User: Which surface of the DUF2188 domain-containing protein from Haloactinomyces albus does this nanobody cover?

Target: MSDRILKPRDEGGWKLAVPGVAHVDHYFGTRAEGVAHAKDAMRGEGGGELWIHDSQDAIVETISVTTEQE

Starting nanobody: DVQLVESGGGLVNPGGSLRLSCAASGRISSIKAIGWFRQAPGKEREFVVAIPWSSSAFDAVSLEGRFTISRDNAKNTVYLQINSLRPEDTAVYYCASIVSTGTGRVRDDSYYDYWGQGTLVTVSS

This is the structural model for those sequences.
Amino acid sequence: MSDRILKPRDEGGWKLAVPGVAHVDHYFGTRAEGVAHAKDAMRGEGGGELWIHDSQDAIVETISVTTEQE
Amino acid sequence: DVQLVESGGGLVNPGGSLRLSCAASGRISSIKAIGWFRQAPGKEREFVVAIPWSSSAFDAVSLEGRFTISRDNAKNTVYLQINSLRPEDTAVYYCASIVSTGTGRVRDDSYYDYWGQGTLVTVSS
Repeated sequence: MSDRILKPRDEGGWKLAVPGVAHVDHYFGTRAEGVAHAKDAMRGEGGGELWIHDSQDAIVETISVTTEQE
Repeated sequence: DVQLVESGGGLVNPGGSLRLSCAASGRISSIKAIGWFRQAPGKEREFVVAIPWSSSAFDAVSLEGRFTISRDNAKNTVYLQINSLRPEDTAVYYCASIVSTGTGRVRDDSYYDYWGQGTLVTVSS
């Protein structure tokens, strides 16, 4: 139940958002930083899907996040 | 245990439009995403676009250019709107579903677990 969207920003870096929620965006310099933050937050919320978008807002990758350690 | 049926293909003139449908049945609650692929004669199958299955934040995704993907949750159906059709769009169009857990790229056809039989789009000259 805890999905995230990670997409590149036109001005550089990456934005991590919660679908349908405007006030919780986080910003990162690299994709890897955004993914790590998203996984940590999502594990605390019971897992879900991290959706990676391109600059045109199309999905390009999914990352399944579970509560189990990799 | 997901079945996918494409429809909406046919013969159209250049500049025309088509809406393809991908109707899902079976264990649809397990679907993560639906993608569209196409394969022109003599060419490798290529990825077109994908949409998440159940997230309300993704009820419609408009791609810049000629392709728009959308979803009607009440009908368990994903649509591919193709505008400004060109002869190079002639292909068999397939929808496919991702149901597996794990990380993957949506453009990789090996990531998809269940496939439709395809619908033919022919754009005349």

Expert: It covers the target's strand from Val60 to Ser64, which pairs with CDR3, and a neighbouring patch around Trp51 and Ile59. Numbering is sequential along each chain, without an antibody scheme. All structures and outcomes here are computed, not measured.

User: Binder Val106 packs against target Ile59 and Val60, pairing backbones with the latter. Does threonine in its place disrupt association?

Expert: Yes, predicted association suffers, and no reliable pose emerges. A hydroxyl probably suits these nonpolar neighbours poorly.

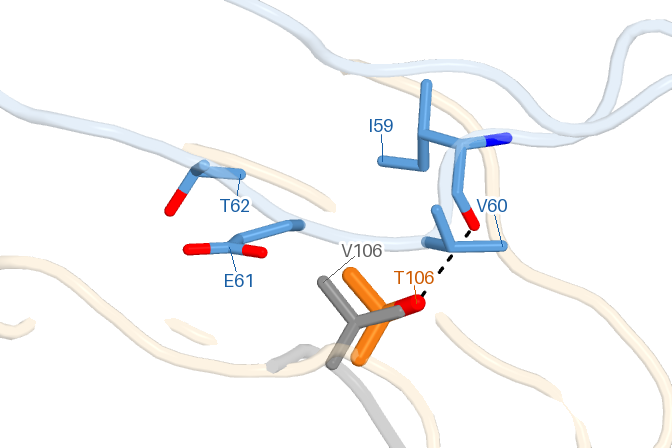
Threonine in place of Val106, with the old side chain gray, the new orange, and target Ile59 through Thr62 blue. Only one of the repeated predictions is pictured each time, with dashes for its possible hydrogen bonds; the text follows the consensus of the predictions, so the two can differ.

User: With tyrosine in place of that same Val106, should we expect improvement?

Expert: No, expect a steep decline. The binder's placement is uncertain; the ring may be too bulky.

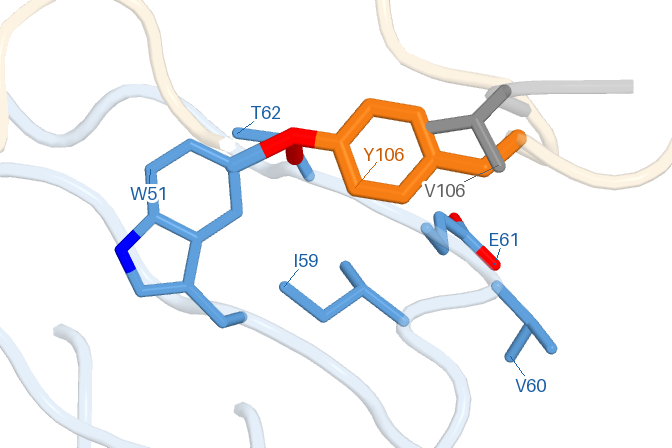
Tyrosine in place of Val106, near target Trp51, Ile59 and Val60.

User: Rate threonine in place of Arg105, which rests against target Glu61.

Expert: Harmful, most likely, with no dependable pose. Losing a long, positive side chain beside an acid could explain it.

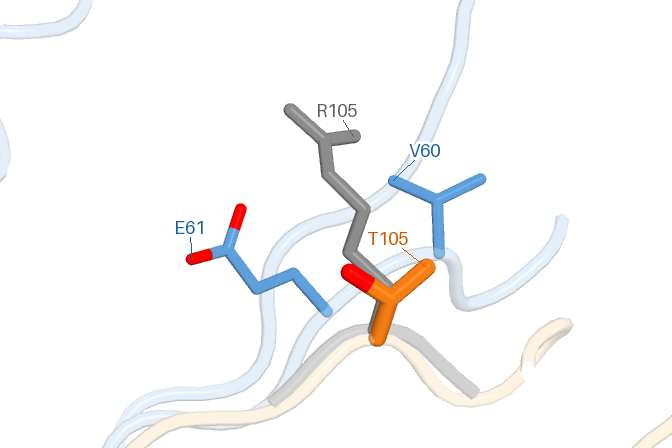
Threonine in place of Arg105, near target Val60 and Glu61.

User: Gly104 pairs backbones with target Thr62. Is arginine in its place an upgrade?

Expert: Yes, a predicted upgrade, and this candidate becomes the parent, the design to beat. Arginine keeps the pairing, packs against Thr62, hydrogen-bonds to target Ser64 and takes over binder Lys32's salt bridge with target Glu49. Binder Gly102 also pairs with Ser64, so a longer strand pairing may contribute.

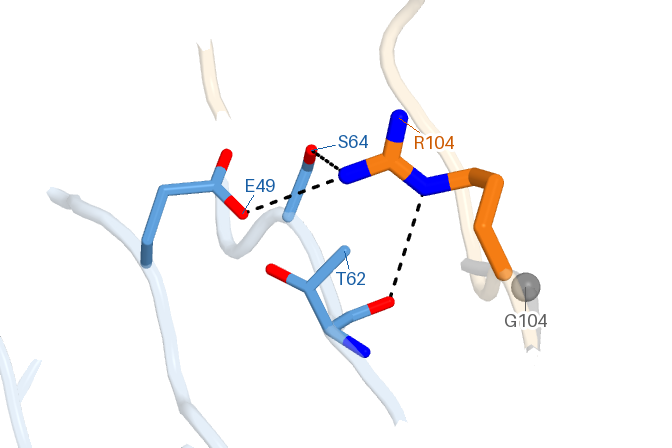
Arginine in place of Gly104, near target Glu49, Thr62 and Ser64.

User: Arg105 now only grazes target Val60 and Glu61. Is a candidate with glutamine there worse than the parent?

Expert: Yes, it is predicted to be worse. Glutamine hydrogen-bonds to Glu61 and binder Arg107 gains a salt bridge with target Asp54, so the contacts don't explain the decline.

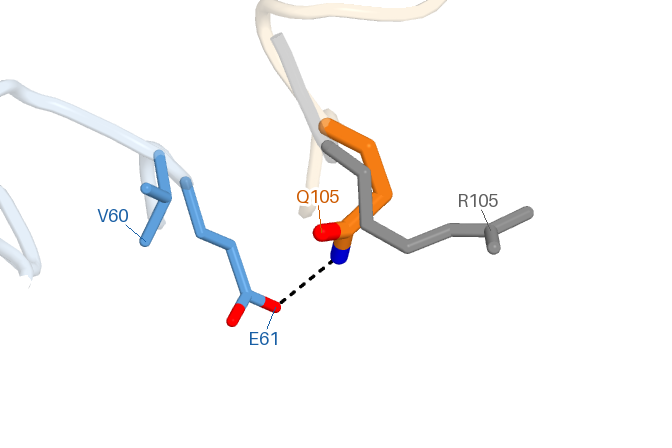
Glutamine in place of Arg105, near target Val60 and Glu61.

User: Does alanine in place of Val106, now touching target Ile59, Val60 and Glu61, disrupt association?

Expert: Yes, severely in the prediction, which settles on no pose. A methyl group probably leaves too little nonpolar packing.

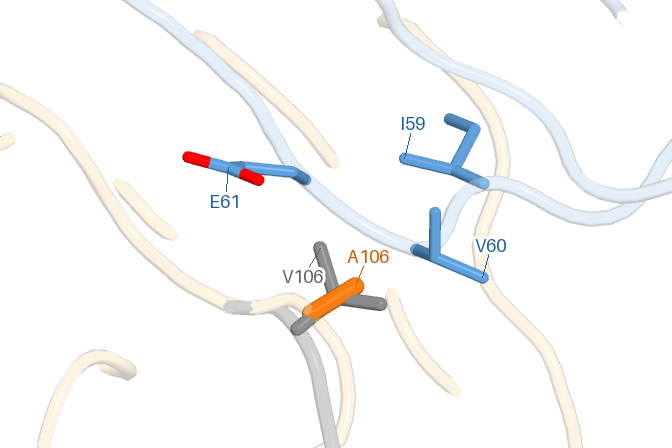
Alanine in place of Val106, near target Ile59, Val60 and Glu61.

User: Phe58 in CDR2 touches target Ile5. Should we expect improvement from tyrosine in its place?

Expert: No, expect no meaningful change, so the parent stays. Tyrosine also reaches target Trp51, His53 and Ile59, hydrogen-bonding to His53. Either aromatic ring seems to serve.

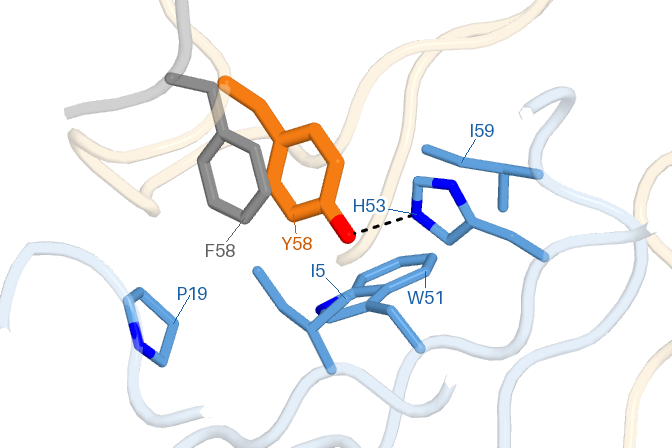
Tyrosine in place of Phe58, near target Ile5, Trp51, His53 and Ile59.

User: Rate leucine in place of Thr101, which touches target Ser64, with asparagine in place of Arg104, which engages target Glu49, Thr62 and Ser64.

Expert: Harmful, most likely. Leucine still touches Ser64, while asparagine holds only Thr62, returning Glu49 to binder Lys32. Shorter reach may matter, but neither replacement is isolated.

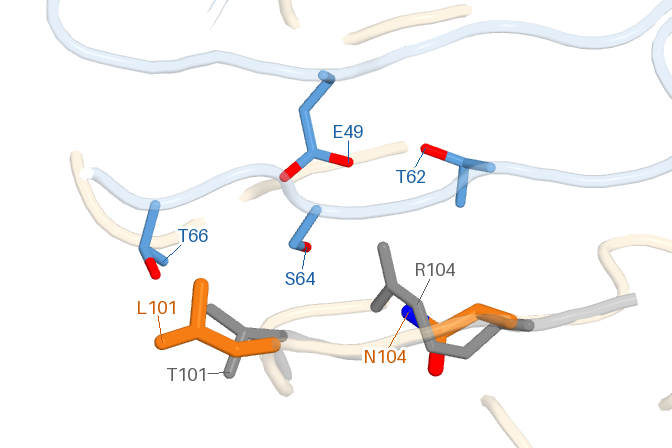
Leucine in place of Thr101 and asparagine in place of Arg104, near target Glu49, Thr62 and Ser64.

User: Pro52 packs against target Trp51 and Ile59, Thr103 meets target Glu61 and Ile63, and Arg105 brushes target Val60 and Glu61. Are asparagine, serine and histidine in their respective places an upgrade?

Expert: No, a large predicted downgrade, without a trustworthy pose. Lost nonpolar packing is plausible, though no single replacement can be blamed.

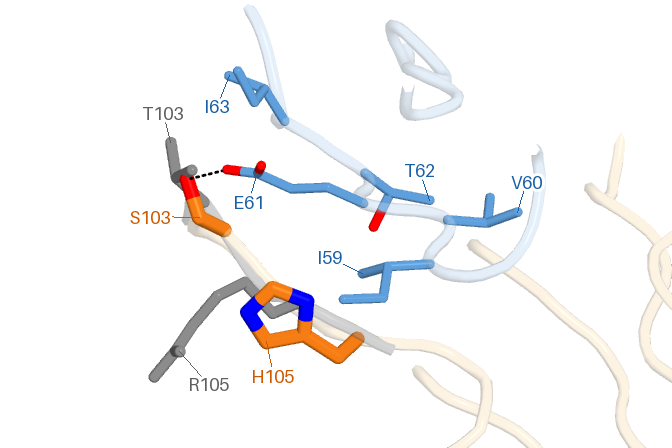
Serine in place of Thr103 and histidine in place of Arg105, near target Ile59 through Ile63.

User: Take glutamine in place of Arg105 and leucine in place of Val106, both along target Val60 and Glu61. Is that worse than the parent?

Expert: No, it is predicted to be equivalent, and the parent stays. Glutamine hydrogen-bonds to Glu61; leucine packs against target Ile59 and Val60 and keeps the backbone pairing. Since glutamine alone does worse, leucine apparently compensates.

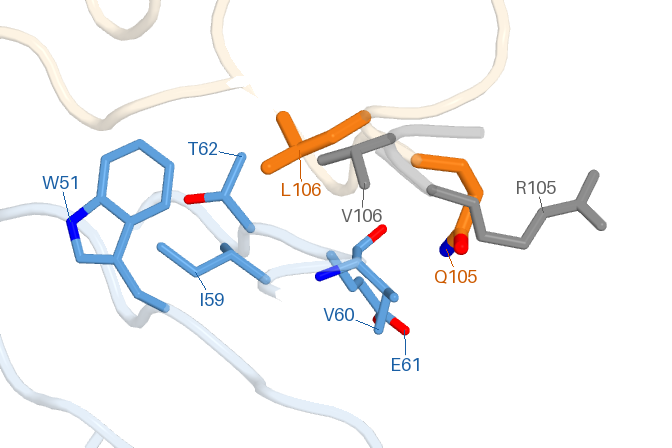
Glutamine in place of Arg105 and leucine in place of Val106, near target Ile59, Val60 and Glu61.

User: Does that pair, plus alanine in place of Ser100, which has no steady target contact, disrupt association?

Expert: No, predicted association is promoted, and all three enter the parent. Leucine now also reaches target Trp51, Glu61 and Thr62. Binder Arg107 forms a salt bridge with target Asp54, and Lys32 replaces Arg104 at target Glu49. Alanine alone separates this candidate from the previous one, yet it only skims target Ser64, so it may act through loop shape.

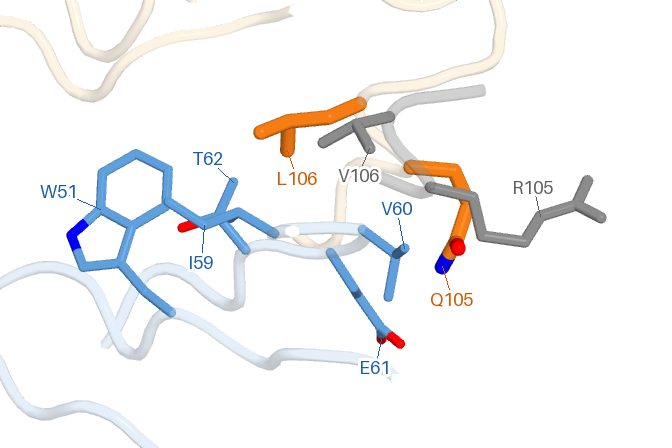
Glutamine in place of Arg105 and leucine in place of Val106, near target Trp51 and Ile59 through Thr62.

User: Phe58 now touches target Ile5, Pro19, Trp51 and Ile59; Gly102 bonds to target Ser64; Leu106 spans target Trp51 and Ile59 through Thr62. With serine, asparagine and valine in their respective places, should we expect improvement?

Expert: No, expect a sharp decline, with no credible pose. Losing the ring or glycine's backbone freedom could be responsible, but the effects cannot be separated.

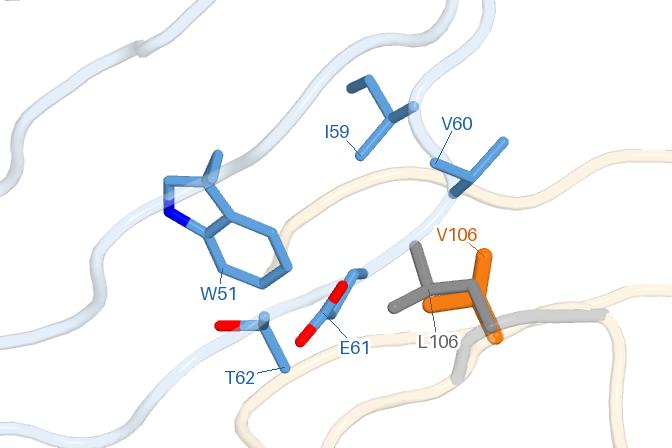
Valine in place of Leu106, laid onto the parent's pose near target Trp51 and Ile59 through Thr62.

User: Rate aspartate in place of Tyr111, which has no lasting target contact in the parent.

Expert: Beneficial, most likely, and it is carried forward. Aspartate makes no steady contact either, leaving the gain unexplained.

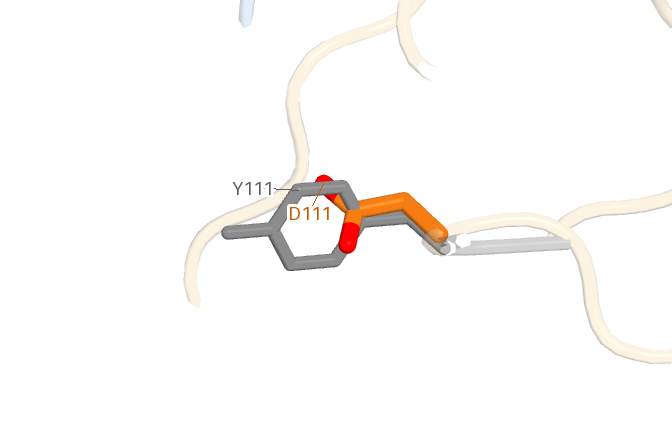
Aspartate in place of Tyr111, with no target residue close enough to draw.

User: Is glycine in place of Thr103, which packs against target Glu61 and Ile63, an upgrade?

Expert: No, a large predicted downgrade. Glycine hardly meets the strand, binder Gly102 loses its backbone pairing with target Ser64, and Leu106 leaves target Trp51. Threonine's branched side chain probably holds the loop in an extended shape.

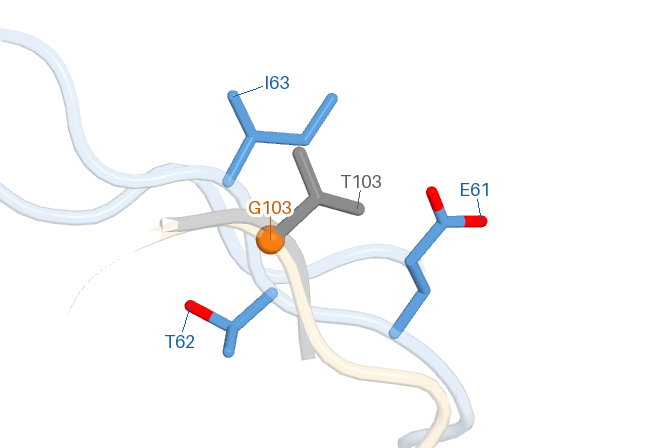
Glycine in place of Thr103, near target Glu61, Thr62 and Ile63.

User: Ala33 in CDR1 touches target Trp51, and Thr101 touches target Ser64. Is a candidate with phenylalanine and asparagine in their respective places worse?

Expert: No, it is predicted to be better and becomes the parent. Phenylalanine covers target Trp51, Ile59 and Thr62 as binder Leu106 withdraws from Trp51, Glu61 and Thr62; asparagine still touches Ser64. The ring may fill this patch better, though credit belongs to the pair.

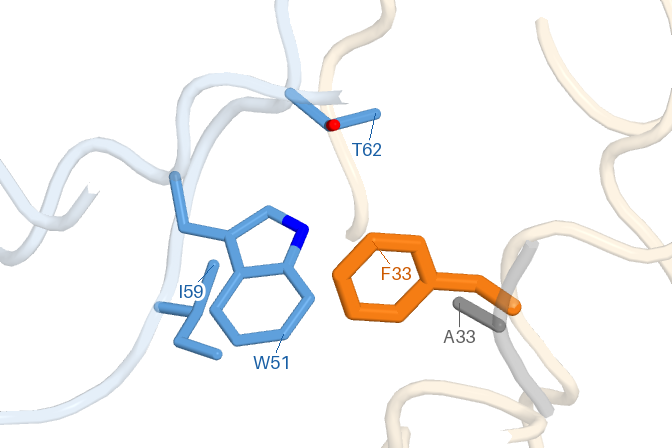
Phenylalanine in place of Ala33, near target Trp51, Ile59 and Thr62.

User: Does threonine in place of Asn101, beside target Ser64, with isoleucine in place of Arg104, paired with target Thr62, disrupt association?

Expert: Yes, predicted association is badly disrupted, and the pose is unresolved. Earlier parents tolerate threonine, so isoleucine in polar surroundings is the likelier cause, though it is not isolated.

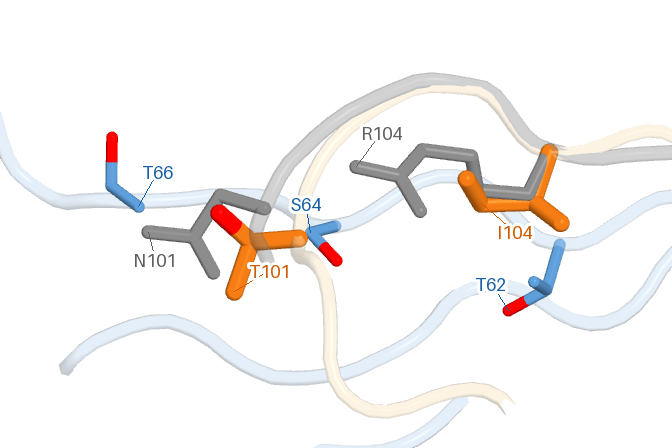
Threonine in place of Asn101 and isoleucine in place of Arg104, near target Thr62, Ser64 and Thr66.

User: Which design comes out best?

Expert: The parent carrying Phe33, Ala100, Asn101, Arg104, Gln105, Leu106 and Asp111. It is predicted to be far better than the start, with a confidently modelled interface.

Final nanobody: DVQLVESGGGLVNPGGSLRLSCAASGRISSIKFIGWFRQAPGKEREFVVAIPWSSSAFDAVSLEGRFTISRDNAKNTVYLQINSLRPEDTAVYYCASIVANGTRQLRDDSDYDYWGQGTLVTVSS

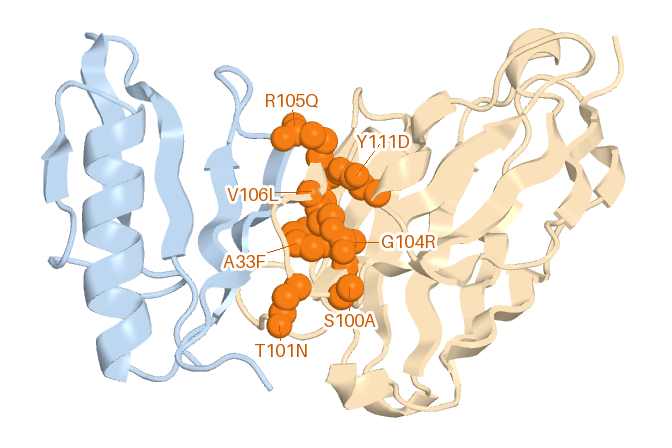
The final complex, target pale blue and binder pale orange, with side chains that differ from the start as orange spheres.

User: What does this target want from a binder?

Expert: The predictions favor a CDR3 whose positions 102, 104 and 106 pair backbones with target Ser64, Thr62 and Val60. Along it, they favor threonine at 103, arginine at 104 and a medium aliphatic side chain at 106, with glutamine at 105 only alongside leucine at 106. The target's nonpolar Trp51 and Ile59 patch suits the binder's Phe33, Pro52 and an aromatic ring at 58, while target Glu49 and Asp54 meet binder Lys32 and Arg107. Ala100 and Asp111 appear to help indirectly. The predictions argue against glycine at 103, threonine at 105, and tiny, polar or bulky aromatic residues at 106.